# Designing a minibinder for a Schistosoma WD-repeat protein

The binder covers an extended stretch near the start of the target chain, together with the neighbouring strands and loops. The target is a WD-repeat domain-containing protein from Schistosoma, and the binder has 94 residues.

Target sequence: MAPLTTTVDQYKLSSLPTDGVTAVRFQPGKAAPQFLVASSWDCTVRIYDVASGSQRLFYQHSTPVLDTAFSDTVHVVSGSLDGELKLFDCNTNQSKFCTIE

Starting binder: RFHRRRPSELYIWRLRDGRPFVVVEQEEEEDDDDDVYYFRIIREVGDRNVIHEFEVEADDDGRGYTIRARSESDDDDDREAIRVLRQFLEFLRR

Predicted complex (target, then binder):
């Protein structure tokens, strides 16, 4: 018997950050998110495919990234130590600086 | 490059009902004590990310551990997060 809360699979994410991870968050939406995002002291924001655990996308700040989250299903916002803010579009693989919103 | 580096390990733990949890394994403390380890477990509830933080202290003989939650809630989220953490700790011991 395998209850619904029993773990049935586990795997380590690939291409892990090389320094401490400051934030990890799932893509918003249904209970089965497709992506997650991680920010790190290594100045990267990395986006992983939940089903495979592989890194799909990443981008960099100039200083350690302190927090990150999806602002909707396809955009990621991140902030770094020096106050830099970026909005990243997962569909176009482009980031731009932004003001606080 | 002036900061001490402590890479984190990130795991996906998938439950039978399809829900994924992220387990972040990290040793990070100002009073660097090898007996205490820190874990974050991240899950999604509705449109929100819920982050559970735990301290795990291994006993001296290495056969047991004590888990202390660092967050407030004692709802269903906490119970499932603790269950996942226990499974992860058993996985590490193998």

Every structure and outcome here comes from computer prediction, and none is a laboratory measurement. Each design is made from, and compared with, the best so far, called the reference. Residues belong to the binder unless marked as the target's.

## The first strand and the surrounding loops

Does R16→M/D17→S/P20→F make the binder stick better in the model?

Prediction: No, it makes binding worse. In the loop after strand 1, M16 keeps the backbone hydrogen bond to target T6 but leaves target A2, while S17 only grazes target L4, where D17 packed. On strand 2, F20 loses target P33. Thinner contact at either site may contribute.

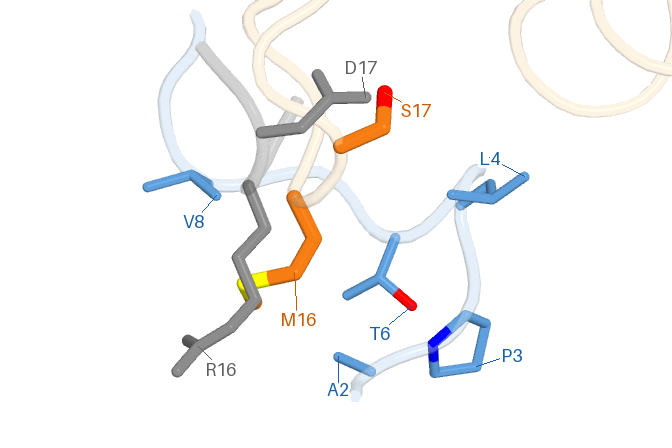
R16→M/D17→S near target A2, L4, T6 and V8, with old side chains gray, new ones orange and target residues blue. Throughout, dashed lines are the polar contacts of just the one model drawn; a bond that most other predictions lack is treated as absent in the text.

Is E9→Y/R14→K/Q26→V expected to give a stronger binder, a weaker binder or no change?

Prediction: Weaker binder. On strand 1, uncharged Y9 cannot keep the salt bridge to target K12. K14 retains the backbone pairing with target D9 but loses hydrogen bonds to target V8 and Y11. Position 26 stays peripheral, so the polar losses are the likelier cause.

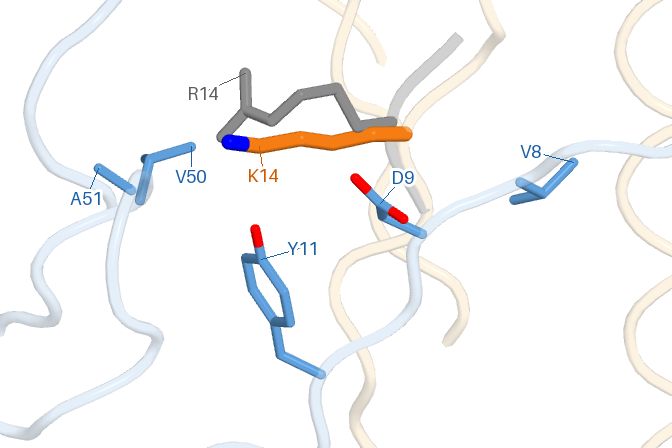
R14→K beside target V8, D9 and Y11.

What is the binding outcome of R4→K/L15→R/E44→D?

Prediction: No meaningful shift. Neither side chain at position 4 makes steady contact, and R15 gives up packing on target T5. On strand 3, the shorter D44 loses a hydrogen bond to target G29 but packs on target F26 and P33. G46 now bonds to target G29, perhaps compensating.

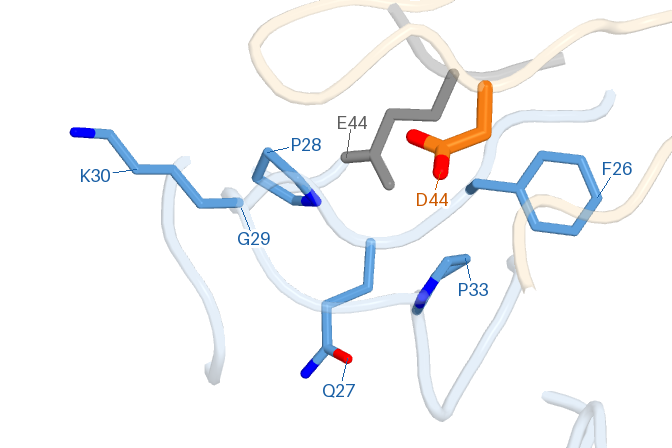
E44→D near target F26, G29 and P33.

Does L10→M/E44→L/Q87→E improve modelled binding?

Prediction: Yes, it improves binding. Flexible M10 keeps the contacts of L10 and also reaches target P17, A38 and Y48. L44 trades its hydrogen bond for nonpolar packing across target F26 and P33. On the helix, Q87 bonded only to target T7, whereas the E87 carboxylate can accept hydrogen bonds from the backbones and hydroxyls of target T6 and T7. Any of these could help, and all three carry forward in the new reference.

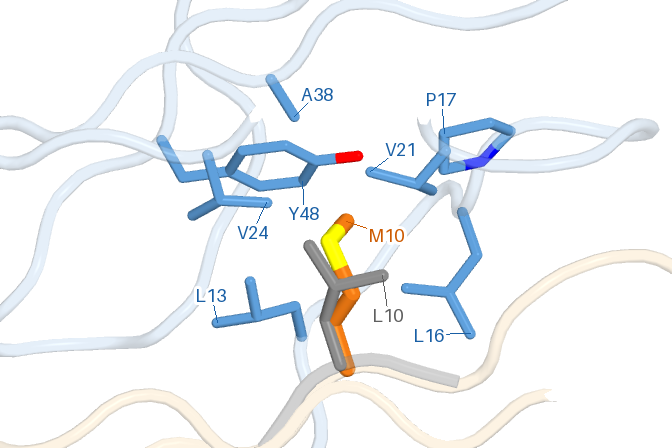
L10→M among target L13, L16, P17, V21, A38 and Y48.

## The target backbone from V21 to G29

Sort R6→L/E9→Q/N49→M by predicted binding: stronger, weaker or unchanged?

Prediction: Much weaker binder. On strand 4, M49 still packs on target R25 and F26, but lacks the amide that bonded to the backbone of target F26. Nearby D47 loses its bond to target G29. Q9 reduces the salt bridge with target K12 to a hydrogen bond, while position 6 remains marginal.

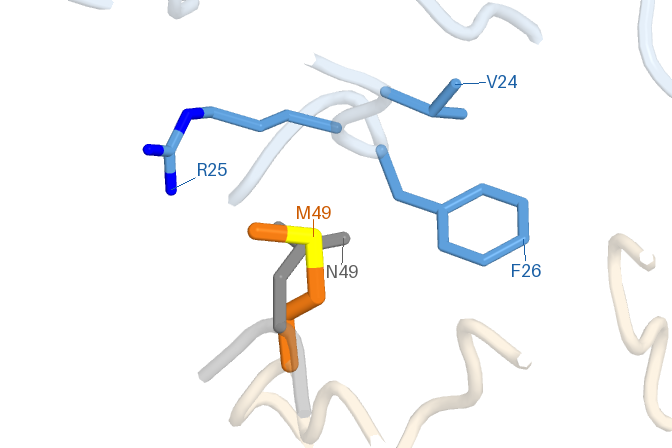
N49→M beside target V24, R25 and F26.

What happens to binding with L15→Q/D47→M/N49→L?

Prediction: A large reduction. Q15 still packs on target T6, but M47 and L49 lose the hydrogen bonds to the backbones of target G29 and F26. Nonpolar side chains probably leave these backbone groups without suitable partners.

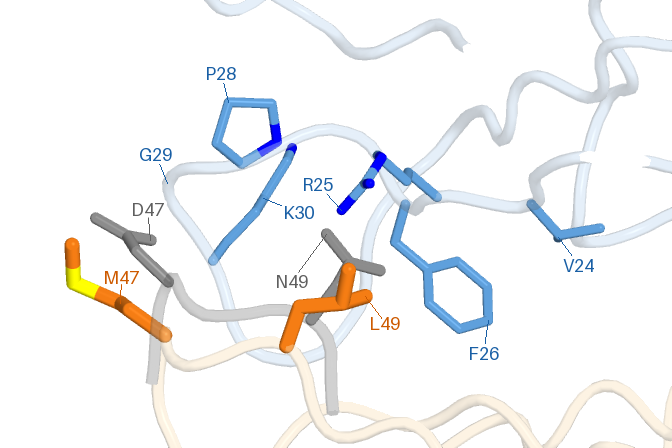
N49→L/D47→M near target R25, F26, P28 and G29.

Is R40→Q/V84→R/F91→Y predicted to tighten binding?

Prediction: No, it makes binding worse. From strand 3, the long R40 donates hydrogen bonds to the target backbone around V21 and T22, whereas Q40 makes no lasting contact. On the helix, R84 gains a bond to target T5 and Y91 packs on target Q10, apparently too little to compensate.

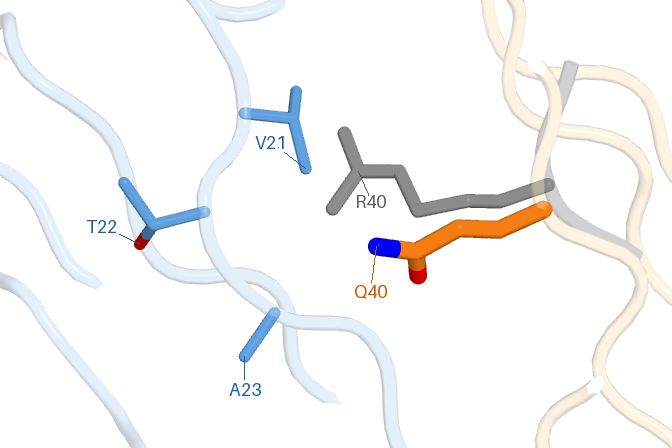
R40→Q beside target V21, T22 and A23.

## The flanks of the sheet

Where does the model place Y11→W/P20→L/I51→T: stronger, weaker or unchanged?

Prediction: No change. W11 covers target Y11 and K12 as the tyrosine did, and L20 keeps the proline's contacts with target F26, P33 and V50. Both preserve the character of the original side chain. Position 51 only skims the target.

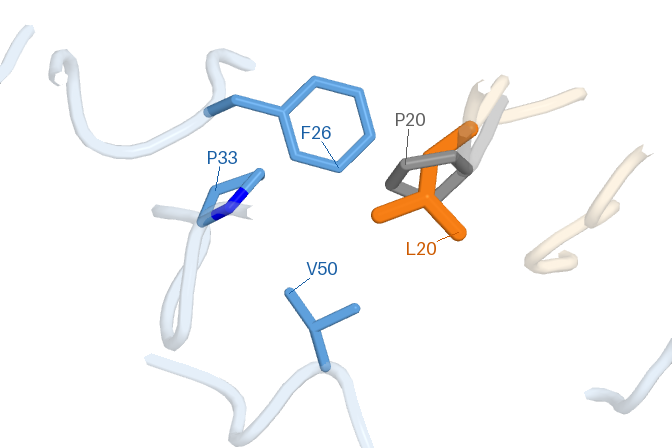
P20→L against target F26, P33 and V50.

What is the binding outcome of S8→T/R16→S/R83→E?

Prediction: No meaningful shift. T8 retains a hydroxyl and the bond to target V21. S16 loses contact with target T5 and V8 but still pairs with target T6 through its backbone, which may explain the tolerance. On the helix, position 83 shifts its packing from target T6 to T5.

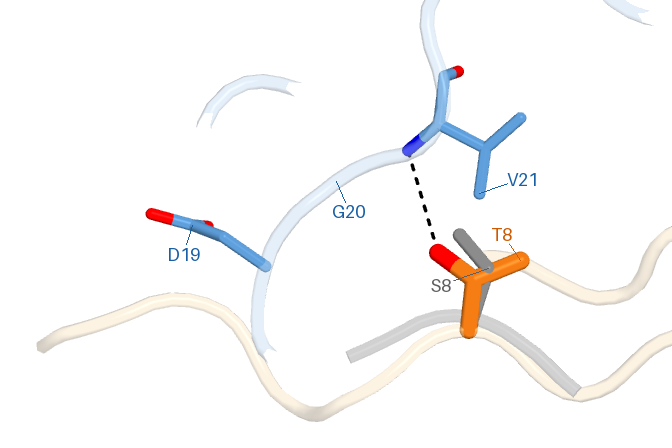
S8→T near target D19, G20 and V21.

## The helix and the target's threonines

Does S8→Y/F21→L/E87→R make the modelled binder stick better?

Prediction: No, binding weakens. R87 replaces a hydrogen-bond acceptor with a long, positive donor and loses all steady contact with target T5, T6 and T7. Y8 leaves target V21, while position 21 stays marginal. The lost threonine bonds are a plausible cause.

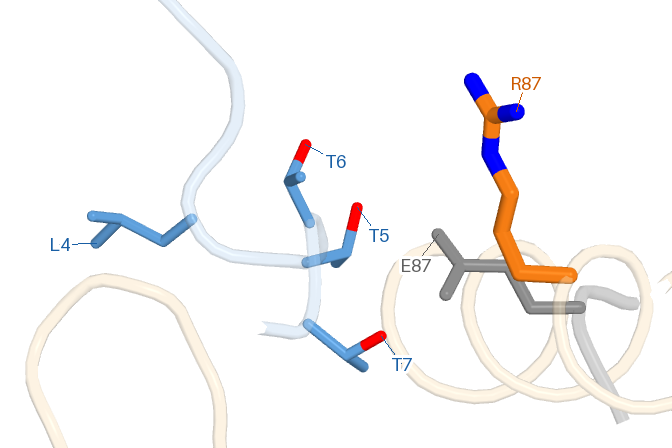
R87 replacing E87 near target T5, T6 and T7.

Sort R6→A/N49→K/E87→H by expected binding: stronger, weaker or unchanged?

Prediction: Much weaker binder. The model cannot place this binder reliably, so its contacts cannot be interpreted. R6 was peripheral, but N49 and E87 both bonded to the target backbone, and losing them together may be the problem.

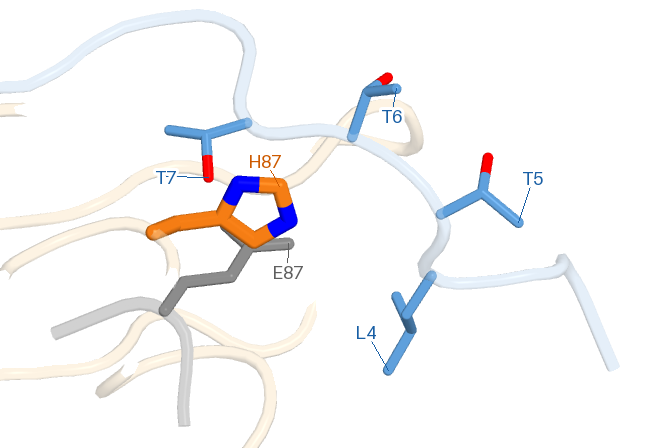
E87→H near target L4, T5, T6 and T7.

How does binding respond to M10→W/Y11→N/E87→V?

Prediction: A large reduction. Bulky W10 touches the same residues as M10 but loses the backbone hydrogen bond to target L13, suggesting disturbed strand pairing. N11 no longer packs on target K12. V87 rests on target L4, with no side-chain group to bond to the threonines.

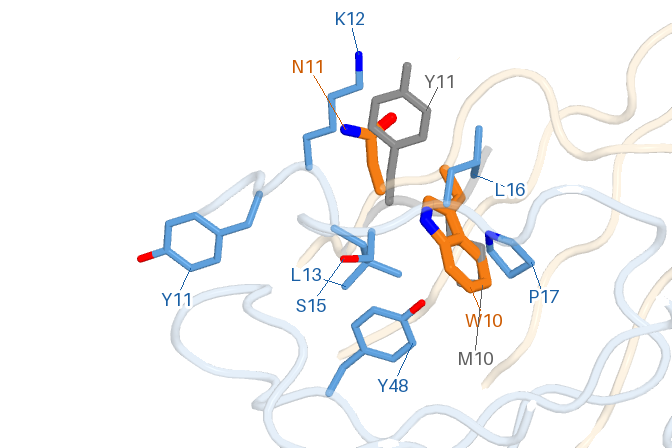
M10→W/Y11→N near target Y11, K12, L13, L16 and Y48.

## The paired strands and the nonpolar face

Is Y11→Q/I12→L/Q26→W expected to strengthen binding?

Prediction: No, it makes binding far worse. Without a ring, Q11 only brushes target Y11 and K12. L12 keeps its backbone bond, but its packing moves from target Y11 and L13 to target F26 and V50. W26 makes no steady contact. Looser packing along strand 1 is a likely explanation.

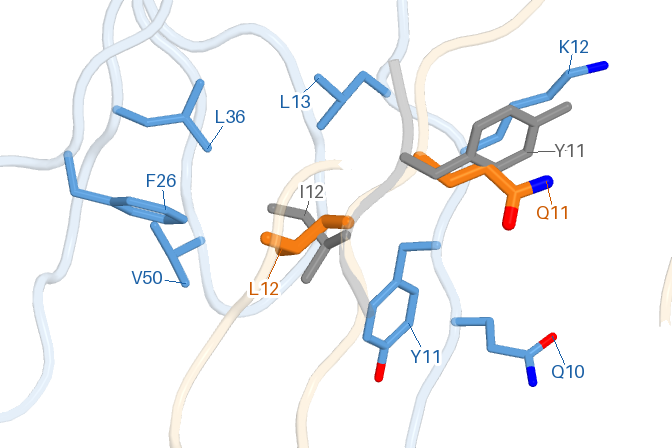
I12→L/Y11→Q among target Y11, K12, L13, F26 and V50.

Which predicted bin fits V22→T/R43→Y/L44→F: stronger, weaker or unchanged?

Prediction: Weaker binder. T22 keeps its contacts but puts a hydroxyl against nonpolar target V24 and F26. The larger F44 stays on target F26 yet moves from target P33 to P28, and D47 loses its bond to target G29. Position 43 stays marginal. Either polarity or crowding could be responsible.

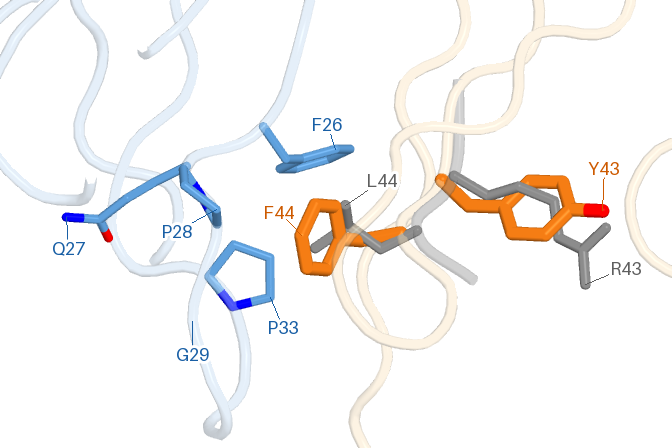
L44→F/R43→Y near target F26, P28, G29 and P33.

What is the binding outcome of V22→Y/D47→V/N49→W?

Prediction: A large reduction. The binder shifts on the target. Y22 loses the valine's packing on target V24 and F26, perhaps through excess bulk. V47 and W49 give up the backbone bonds to target G29 and F26.

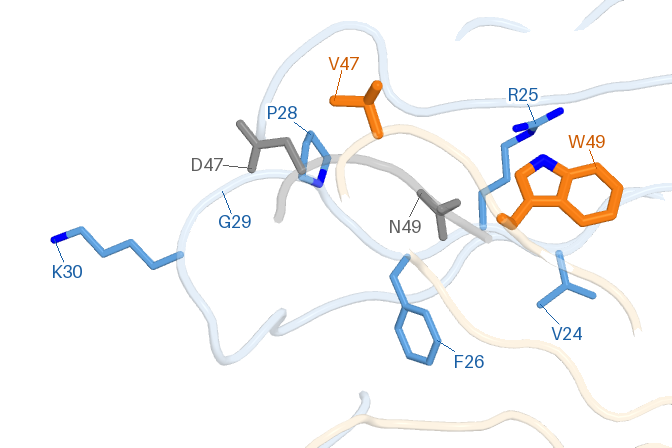
N49→W/D47→V near target R25, F26, P28 and G29.

Does S8→I/Y11→W/P20→L make the binder stick better in the model?

Prediction: Yes, it improves binding. I8 gives up the bond to target V21 and only grazes target L16. W11 extends its packing to target Q10, and L20 covers target F26 and P33. The binder's opening loop rearranges, with R4 meeting target D19 and W41, but similar contacts appear in weaker designs, so they do not clearly explain the gain. W11 and L20 were neutral alongside I51→T, which hints at a role for I8 without isolating it. All three edits carry forward.

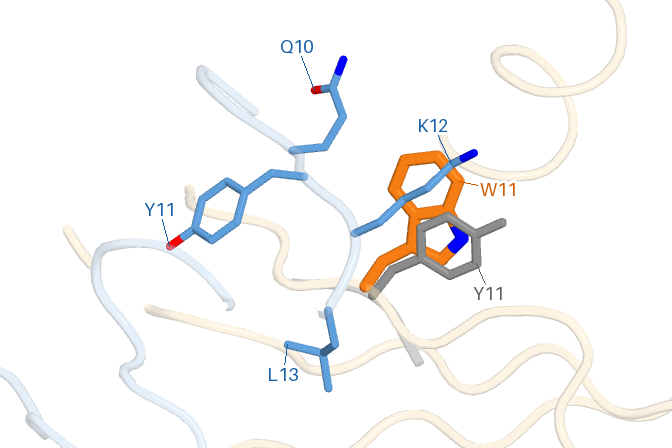
Y11→W against target Q10, Y11, K12 and L13.

## What this target wants from a binder

The best design carries S8→I/L10→M/Y11→W/P20→L/E44→L/Q87→E. It has a confidently modelled interface and is predicted to bind far better than the starting binder.

Final binder: RFHRRRPIEMWIWRLRDGRLFVVVEQEEEEDDDDDVYYFRIIRLVGDRNVIHEFEVEADDDGRGYTIRARSESDDDDDREAIRVLREFLEFLRR

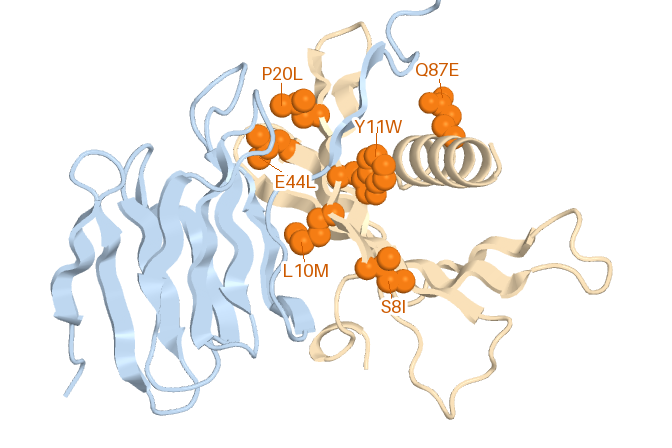
The whole final complex, with the target pale blue, the binder pale orange and side chains that differ from the start as orange spheres.

Because the edits come in groups, preferences at single positions are inferences. The predictions favor backbone pairing from binder positions 10 to 17 along target L4 to L13, supported by flexible, nonpolar M10, an aromatic ring at 11 and I12. They also favor medium-sized nonpolar side chains around target F26, supplied by L20, V22, I42 and L44.

Polar side chains are favored where they have partners: N49 for the backbone of target F26, D47 for target G29, R40 for target V21 and E87 for the threonine stretch. E9 and R14 complement the charges of target K12 and D9.

The predictions argue most consistently against replacing N49, since every design that does so fares far worse. They also disfavor nonpolar residues at 47, arginine, histidine or valine at 87, loss of the ring at 11, and bulky aromatics at 10, 20, 22 or 44.